Reshaping a nanobody against a Sphingomonas PqqD family protein

A surface that mixes oily side chains, acidic groups and exposed backbone poses a chemical problem: a binder must cover the nonpolar parts without burying polar atoms that have no partner. The target here, a PqqD family protein from Sphingomonas, offered such a surface across its strands and neighboring helices. All structures and outcomes below came from computation, and no affinity was measured.

Target sequence: MPAAMASIRYVRAKELLEAKLGDELVALDVEGGHCFGFNAVAADIWQLLDRPIAFDALHHALTGQYEVDADECRAELRSCLADLEAQGLVRIVSGDG

Starting nanobody: QVQLVESGGGLVQAGGSLRLSCAASGRTESIVFDGWFRQAPGKEREFVAAIIPSPGMTYYADSVKGRFTISRDNAKNTVYLQMNSLKPEDTAVYYCAAFVGFGGRRPVGGFDYWGQGTQVTVSS

Numbering runs sequentially along each chain, not by an antibody scheme. Target residues are marked as such, and all others belong to the nanobody. In each round, a script made substitutions in the parent sequence, meaning the best design up to that point.

Round 1 combined F33D in CDR1 with Y59D in CDR2. F33 had rested on target V26, A27, L28 and C35, and Y59 on target L17. The variant's predicted affinity was lower than the parent's. It had no reliable placement, plausibly because carboxylates are costly to strip of water and these nonpolar patches offered nothing in return.

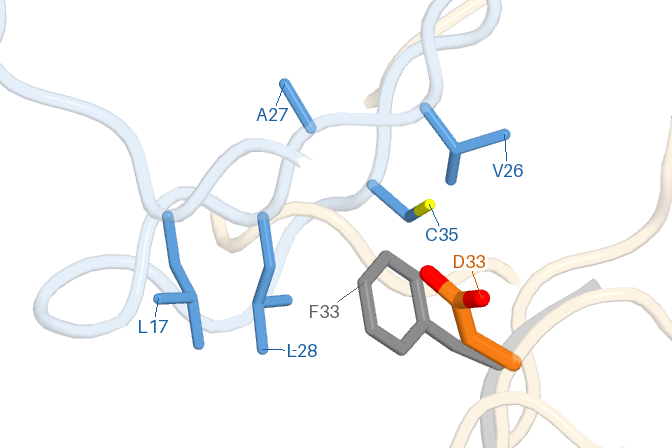
F33D overlaid on the parent pose near target V26, L28 and C35, with the old side chain gray, the new one orange and target residues blue. These views use one predicted model apiece and draw its polar contacts as dashes; only those that persist from model to model count as bonds in the text.

Round 2 made V100G and R106Y in CDR3. V100 had no persistent contact, and R106 only grazed target N39 and D83. This variant was a keeper, predicted to bind better, and became the parent sequence. Y106 lay against target G37, F38 and N39, while F102 reached target C35 and F36 and R105 hydrogen-bonded to target S79. The ring probably covered this surface better, although G100, still without contacts, may have helped the loop bend.

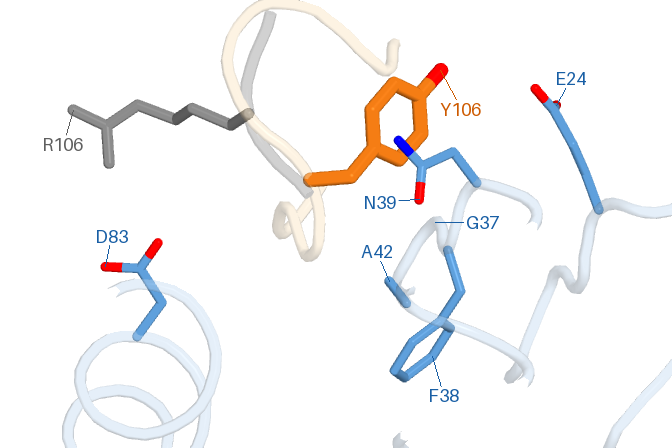
R106Y beside target G37, F38, N39 and D83.

Round 3 paired F99Y with Y106E. F99, early in CDR3, had covered target L28, G33 and C35, and Y106 had lain along target G37 to N39. The computed effect was strongly unfavorable for binding. No dependable pose emerged. A hydroxyl in a nonpolar patch and a carboxylate near target D83 were both possible liabilities.

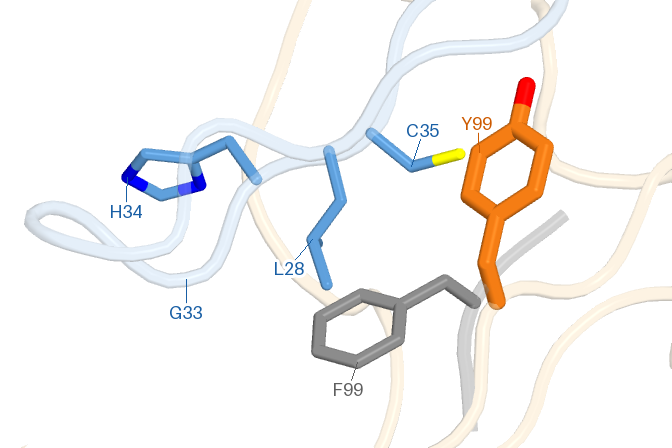
F99Y overlaid on the parent pose near target L28, G33 and C35.

Round 4 tried M57I and P107V. M57 in CDR2 had only brushed target A19, whereas P107 sat among target F38, C80, D83 and L84. Predicted affinity fell below the parent's. The placement was uncertain, and the contacts did not explain why two changes that preserved nonpolar character fared poorly.

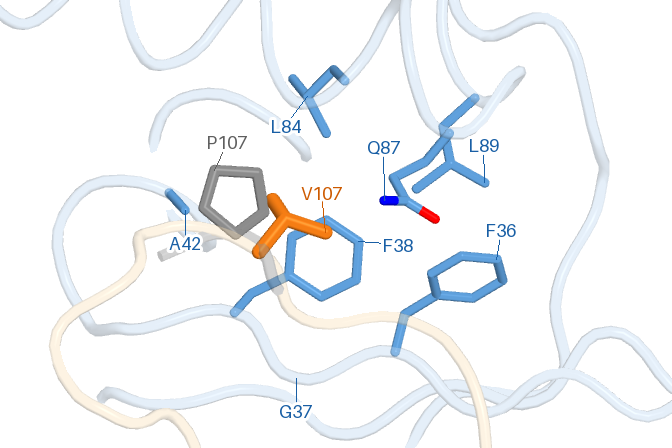
P107V near target F36, F38 and L84.

Round 5 introduced F99L and V108H. F99 had covered target L28, G33 and C35, and the backbone of V108 had hydrogen-bonded to that of target G37. The variant was dropped, with far worse binding predicted. It found no trustworthy pose. Leucine may have lacked the ring's flat face, or the larger, polar histidine may have disturbed the backbone pairing.

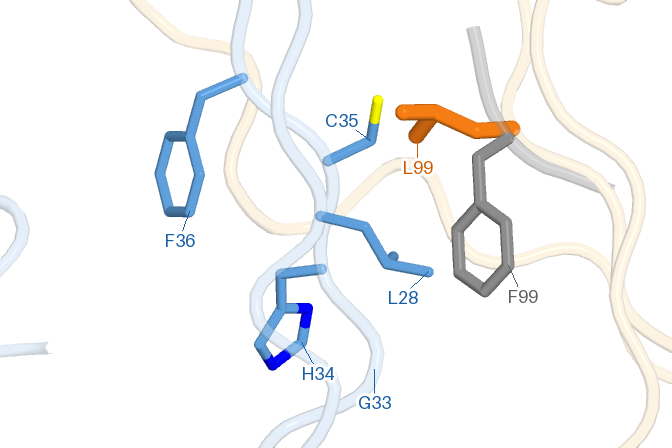
F99L overlaid on the parent pose near target L28, G33 and C35.

Round 6 made I52V, Y59F, F99M and V108M. The CDR2 residues I52 and Y59 had touched target A19 and L17, respectively, while F99 and V108 held the contacts just described. The modelled effect on binding was unfavorable. The nanobody shifted: V52 added target V26 and F59 kept target L17, but M99 moved to target C35, F36 and G37, and M108 met target D83 and L84 without the backbone bond. The new nonpolar contacts apparently did not make up for the original alignment.

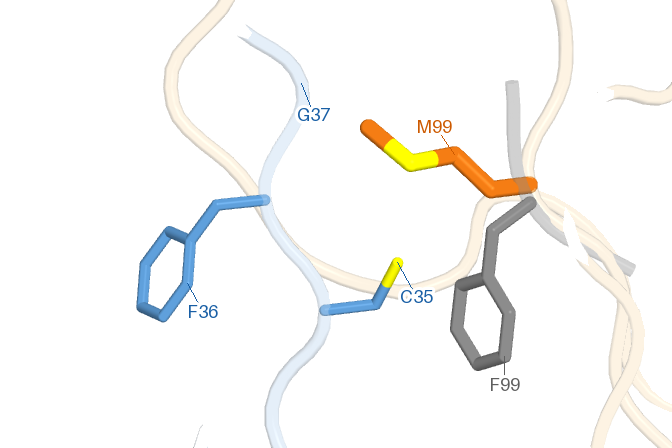
F99M near target C35, F36 and G37, with the parent overlaid on the new pose.

Round 7 combined I52L, F99L, Y106K and G110S. I52 had touched target A19, both rings had covered their usual patches, and G110 had made a backbone hydrogen bond with target C35. Predicted affinity was far lower than the parent's. No pose could be trusted. Losing two aromatic faces was a likely cost, and serine may have crowded the backbone contact.

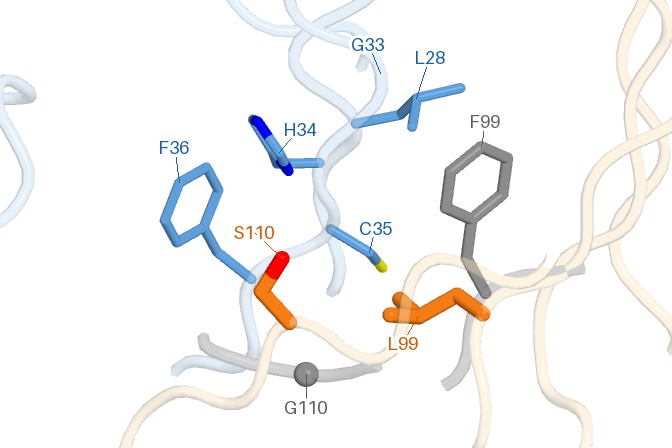
F99L and G110S overlaid on the parent pose near target L28, C35 and F36.

Round 8 paired Y59F with Y106D. Y59 had leaned on target L17, and Y106 on target G37, F38 and N39. This variant was discarded as a weaker predicted binder. F59 kept its contact, but D106 sat close to the like charge of target D83. R105 lost its hydrogen bond to target S79 and its salt bridge to target D83, and V108 lost its backbone bond. Repulsion, along with the missing ring, probably unsettled the loop.

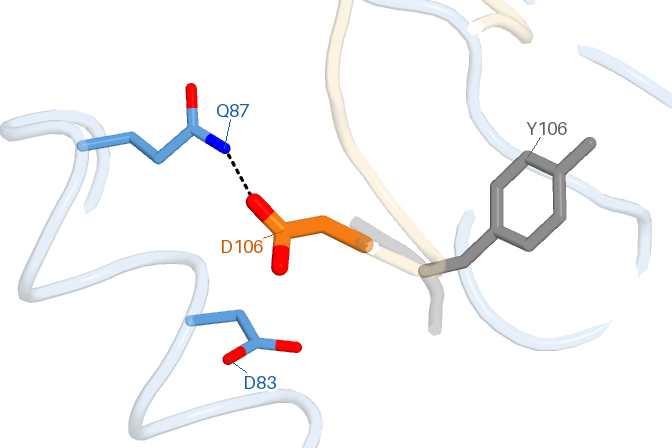
Y106D near target D83 and Q87, with the parent overlaid on the new pose.

Round 9 tried F99D and G109Y. F99 had covered target L28, G33 and C35, while G109 skimmed target C35, F36 and Q87. The change was computed to be very unfavorable for binding. The complex was left poorly defined. Aspartate would bring charge to a nonpolar patch, and tyrosine might not fit where glycine had been.

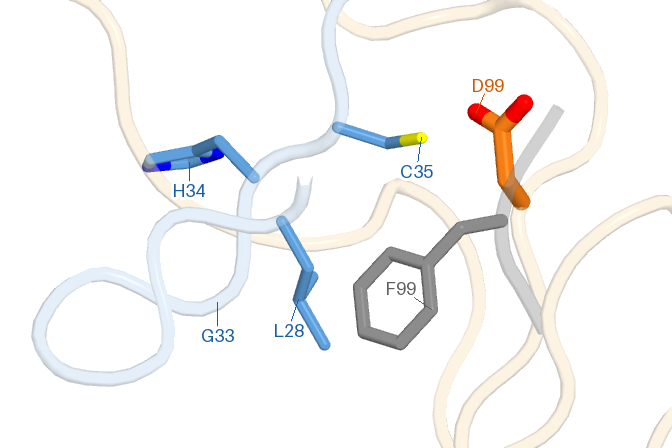
F99D overlaid on the parent pose near target L28, G33 and C35.

Round 10 made R105D, P107V, G109N and D112S, all in CDR3. R105 had bonded to target S79 and D83, and P107 had sat among target F38, C80, D83 and L84. G109 had skimmed target C35, F36 and Q87, and D112 target G33 and H34. Predicted affinity was higher, and the variant became the parent sequence.

V107 now contacted target F36, F38, D83 and L84, while the other new residues made only glancing contact. Y106 gained a backbone hydrogen bond with target N39 and lay against helical target residues V41, E76, S79, C80 and D83. F33 extended to target E18 and A19, though F102 left target C35 and F36. Better seating of the loop may have outweighed the lost salt bridge. P107V had also appeared in round 4, so its value could not be separated from its companions.

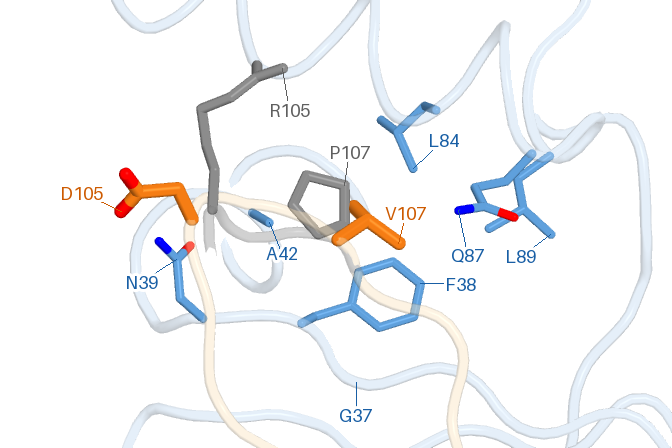
P107V and R105D near target F38, N39 and L84.

Round 11 introduced Y59W, F99G, Y106M and G110D. Y59 had touched target L17, F99 target L28, G33 and C35, and Y106 the helices, while G110 paired with the backbone of target C35. The variant was rejected, being predicted to bind far worse. In a shifted pose, W59 added target L28, M106 reached target A42 and I45, and D110 hydrogen-bonded to target H34. However, G99 scarcely met target C35, the backbone bonds at 106 and 110 disappeared, and F33 left target L17 to A19. These losses probably outweighed the gains.

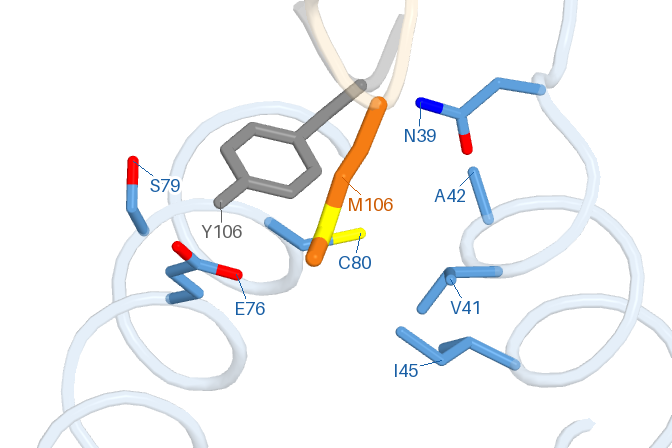
Y106M among target V41, A42, I45, E76 and C80.

Round 12 exchanged ring types with F99Y and Y106F. F99 had covered target L28, G33 and C35, and Y106 had lain against the helices while bonding to the backbone of target N39. The predicted effect was strongly unfavorable. F106 kept that bond and most of its neighbors, but Y99 touched only target G37, and both F33 and I52 lost target A19. This suggested that the added hydroxyl at 99 was poorly accommodated, though removing the one at 106 may also have mattered.

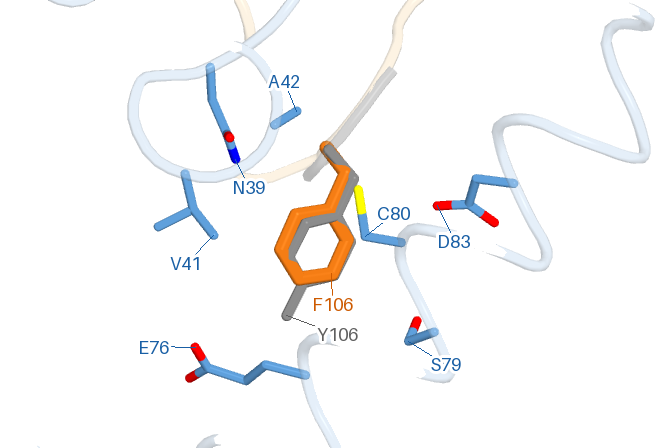
Y106F among target N39, V41, E76, S79 and C80.

Round 13 paired D105V with G110M. D105 had only grazed target N39 and D83, and G110 had bonded to the backbone of target C35. Modelled affinity was far below the parent's. No reliable pose remained, perhaps because the close backbone approach at 110 left no room for methionine.

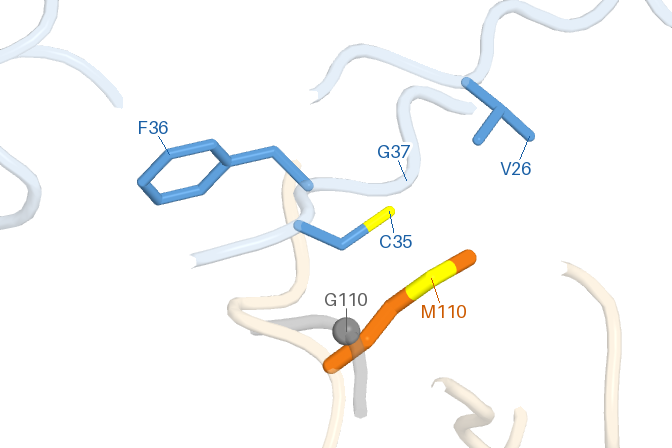
G110M near target V26, C35, F36 and G37.

Round 14 made F99I and V107S. F99 had covered target L28, G33 and C35, and V107 had nestled against target F36, F38, D83 and L84. The variant was set aside, with much weaker binding expected. Its placement was unresolved. Branched isoleucine is a poor copy of a flat ring, and small, polar serine probably left the second patch underfilled.

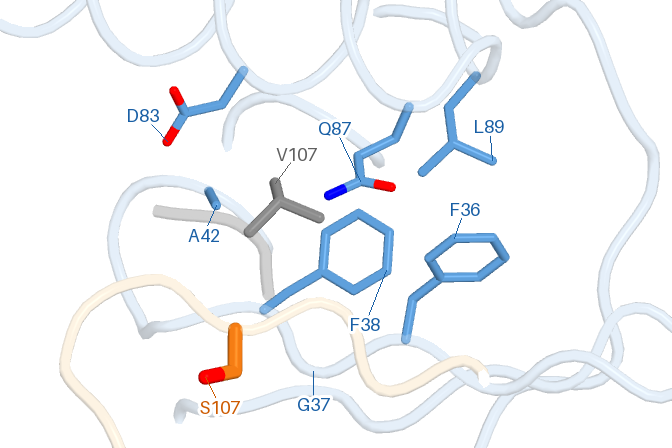
V107S overlaid on the parent pose near target F36, F38 and D83.

Round 15 tried P55G and N109P. P55 in CDR2 had no lasting contact, and N109 lightly touched target C35, F36 and Q87. The computed effect was favorable for binding, and this variant became the parent sequence. G55 stayed uninvolved, while P109 settled against target Q87. The backbone of G104 gained a hydrogen bond to target N39, and those of Y106 and V107 bonded to target D83. Proline may have stiffened the loop in a useful shape, though the substitutions were not tested separately.

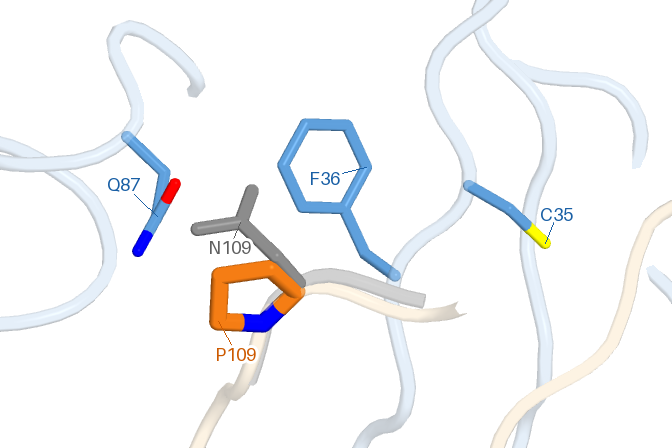
N109P beside target C35, F36 and Q87.

Round 16 combined F33V, I52N, V108L and G110Y. F33 had spanned target L17 to A19, V26 to L28 and C35, and I52 had touched target A19. V108 and G110 had paired with the backbone of target G37 and C35. Predicted affinity dropped far below the parent's. No convincing pose emerged. Reduced nonpolar coverage at 33 and 52 and crowding at 108 and 110 were both plausible causes.

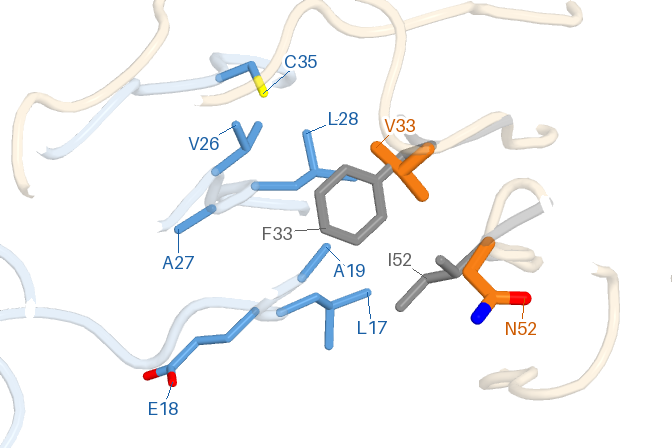
F33V and I52N overlaid on the parent pose near target A19, V26 and L28.

Round 17 made G101A, F102Y, D105L and Y106H. G101 had brushed target L21 and V26, F102 target G37, and D105 target N39 and D83, while Y106 was seated against the helices. The variant was not kept, as it was predicted to bind worse. A101 rested on target V26, Y102 had no stable contact, and L105 stayed peripheral. H106 hydrogen-bonded to target E76 and D83 but left target V41, and G104 and V107 lost their backbone bonds to target N39 and D83. The new polar contacts apparently did not repay those losses.

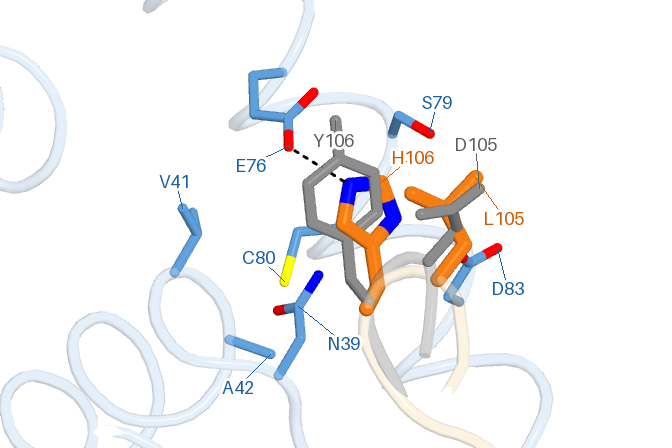
Y106H and D105L near target N39, E76, C80 and D83.

Round 18 introduced F33Y, F99Y, G100Y and G110W. Both phenylalanines had covered the target's strands, G100 had skimmed target V26 and C35, and G110 had bonded to the backbone of target C35. The modelled effect was very unfavorable for binding. The variant had no dependable placement, probably because added hydroxyls and large rings overfilled a close-fitting region.

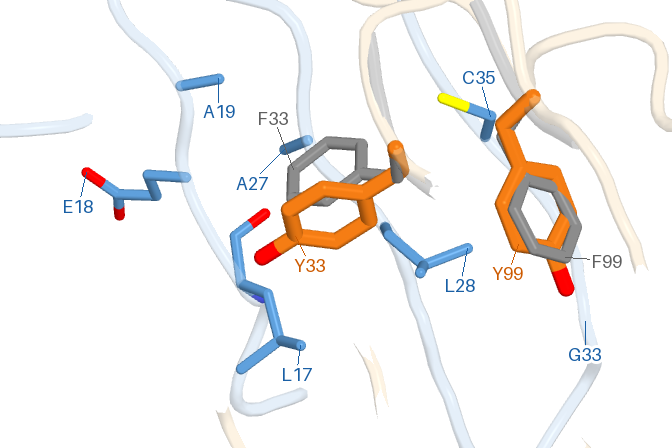
F33Y and F99Y overlaid on the parent pose near target A19, L28 and C35.

Round 19 paired F33E with D105H. F33 had spread from target L17 to C35 across the strands, while D105 only grazed target N39 and D83. Predicted affinity was far lower than the parent's. E33 retained only target A19, H105 remained marginal, and Y106 and V107 lost their backbone bonds to target D83. Replacing a broad nonpolar contact with a charge was the likelier cause.

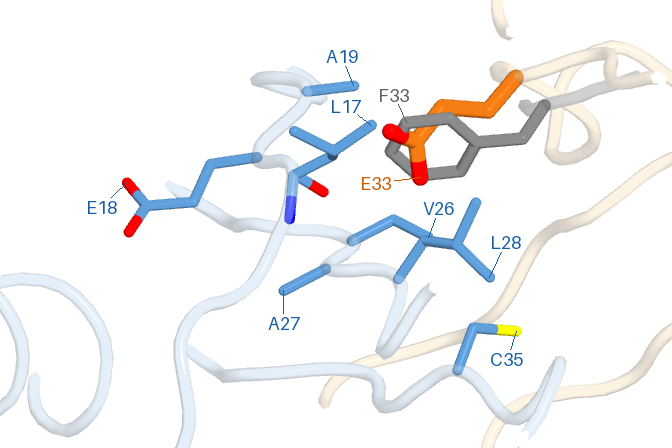
F33E near target A19, V26, L28 and C35.

The best design overall was the round 15 variant, which differed from the start by P55G, V100G, R105D, R106Y, P107V, G109P and D112S. It had a confidently modelled interface and was predicted to bind far better than the starting nanobody.

Final nanobody: QVQLVESGGGLVQAGGSLRLSCAASGRTESIVFDGWFRQAPGKEREFVAAIIPSGGMTYYADSVKGRFTISRDNAKNTVYLQMNSLKPEDTAVYYCAAFGGFGGDYVVPGFSYWGQGTQVTVSS

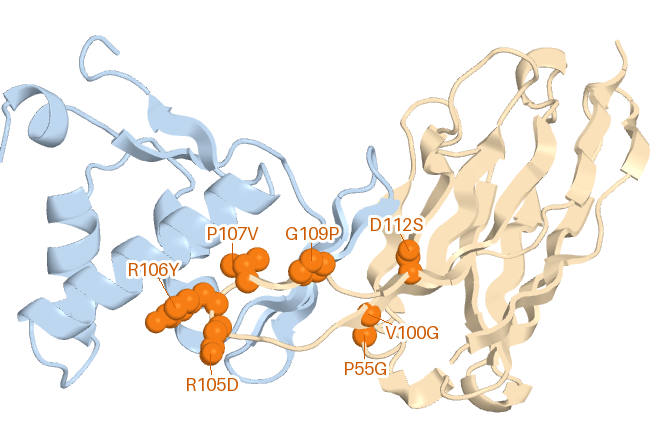
The final complex, with the target pale blue, the nanobody pale orange and side chains that differ from the start as orange spheres.

Because substitutions always came in groups, the preferences at individual positions remained inferences. On the target's strands, the predictions favored phenylalanine at both 33 and 99, covering the patch around target V26, L28 and C35. I52 and Y59 supported them at target A19 and L17, and framework residues F37, R45 and F47 met target G33, G32 and V30, respectively. Toward the helices, the predictions favored tyrosine at 106, a compact nonpolar residue such as valine at 107, and proline at 109. Valine at 108 and glycine at 110 preserved backbone pairing with target G37 and C35, while the loop's backbone also bonded to target E24, N39 and D83. The changes to avoid, by these predictions, were charge at 33, 99 or 106, the loss or hydroxylation of either phenylalanine ring, extra bulk at 108, and any side chain at 110.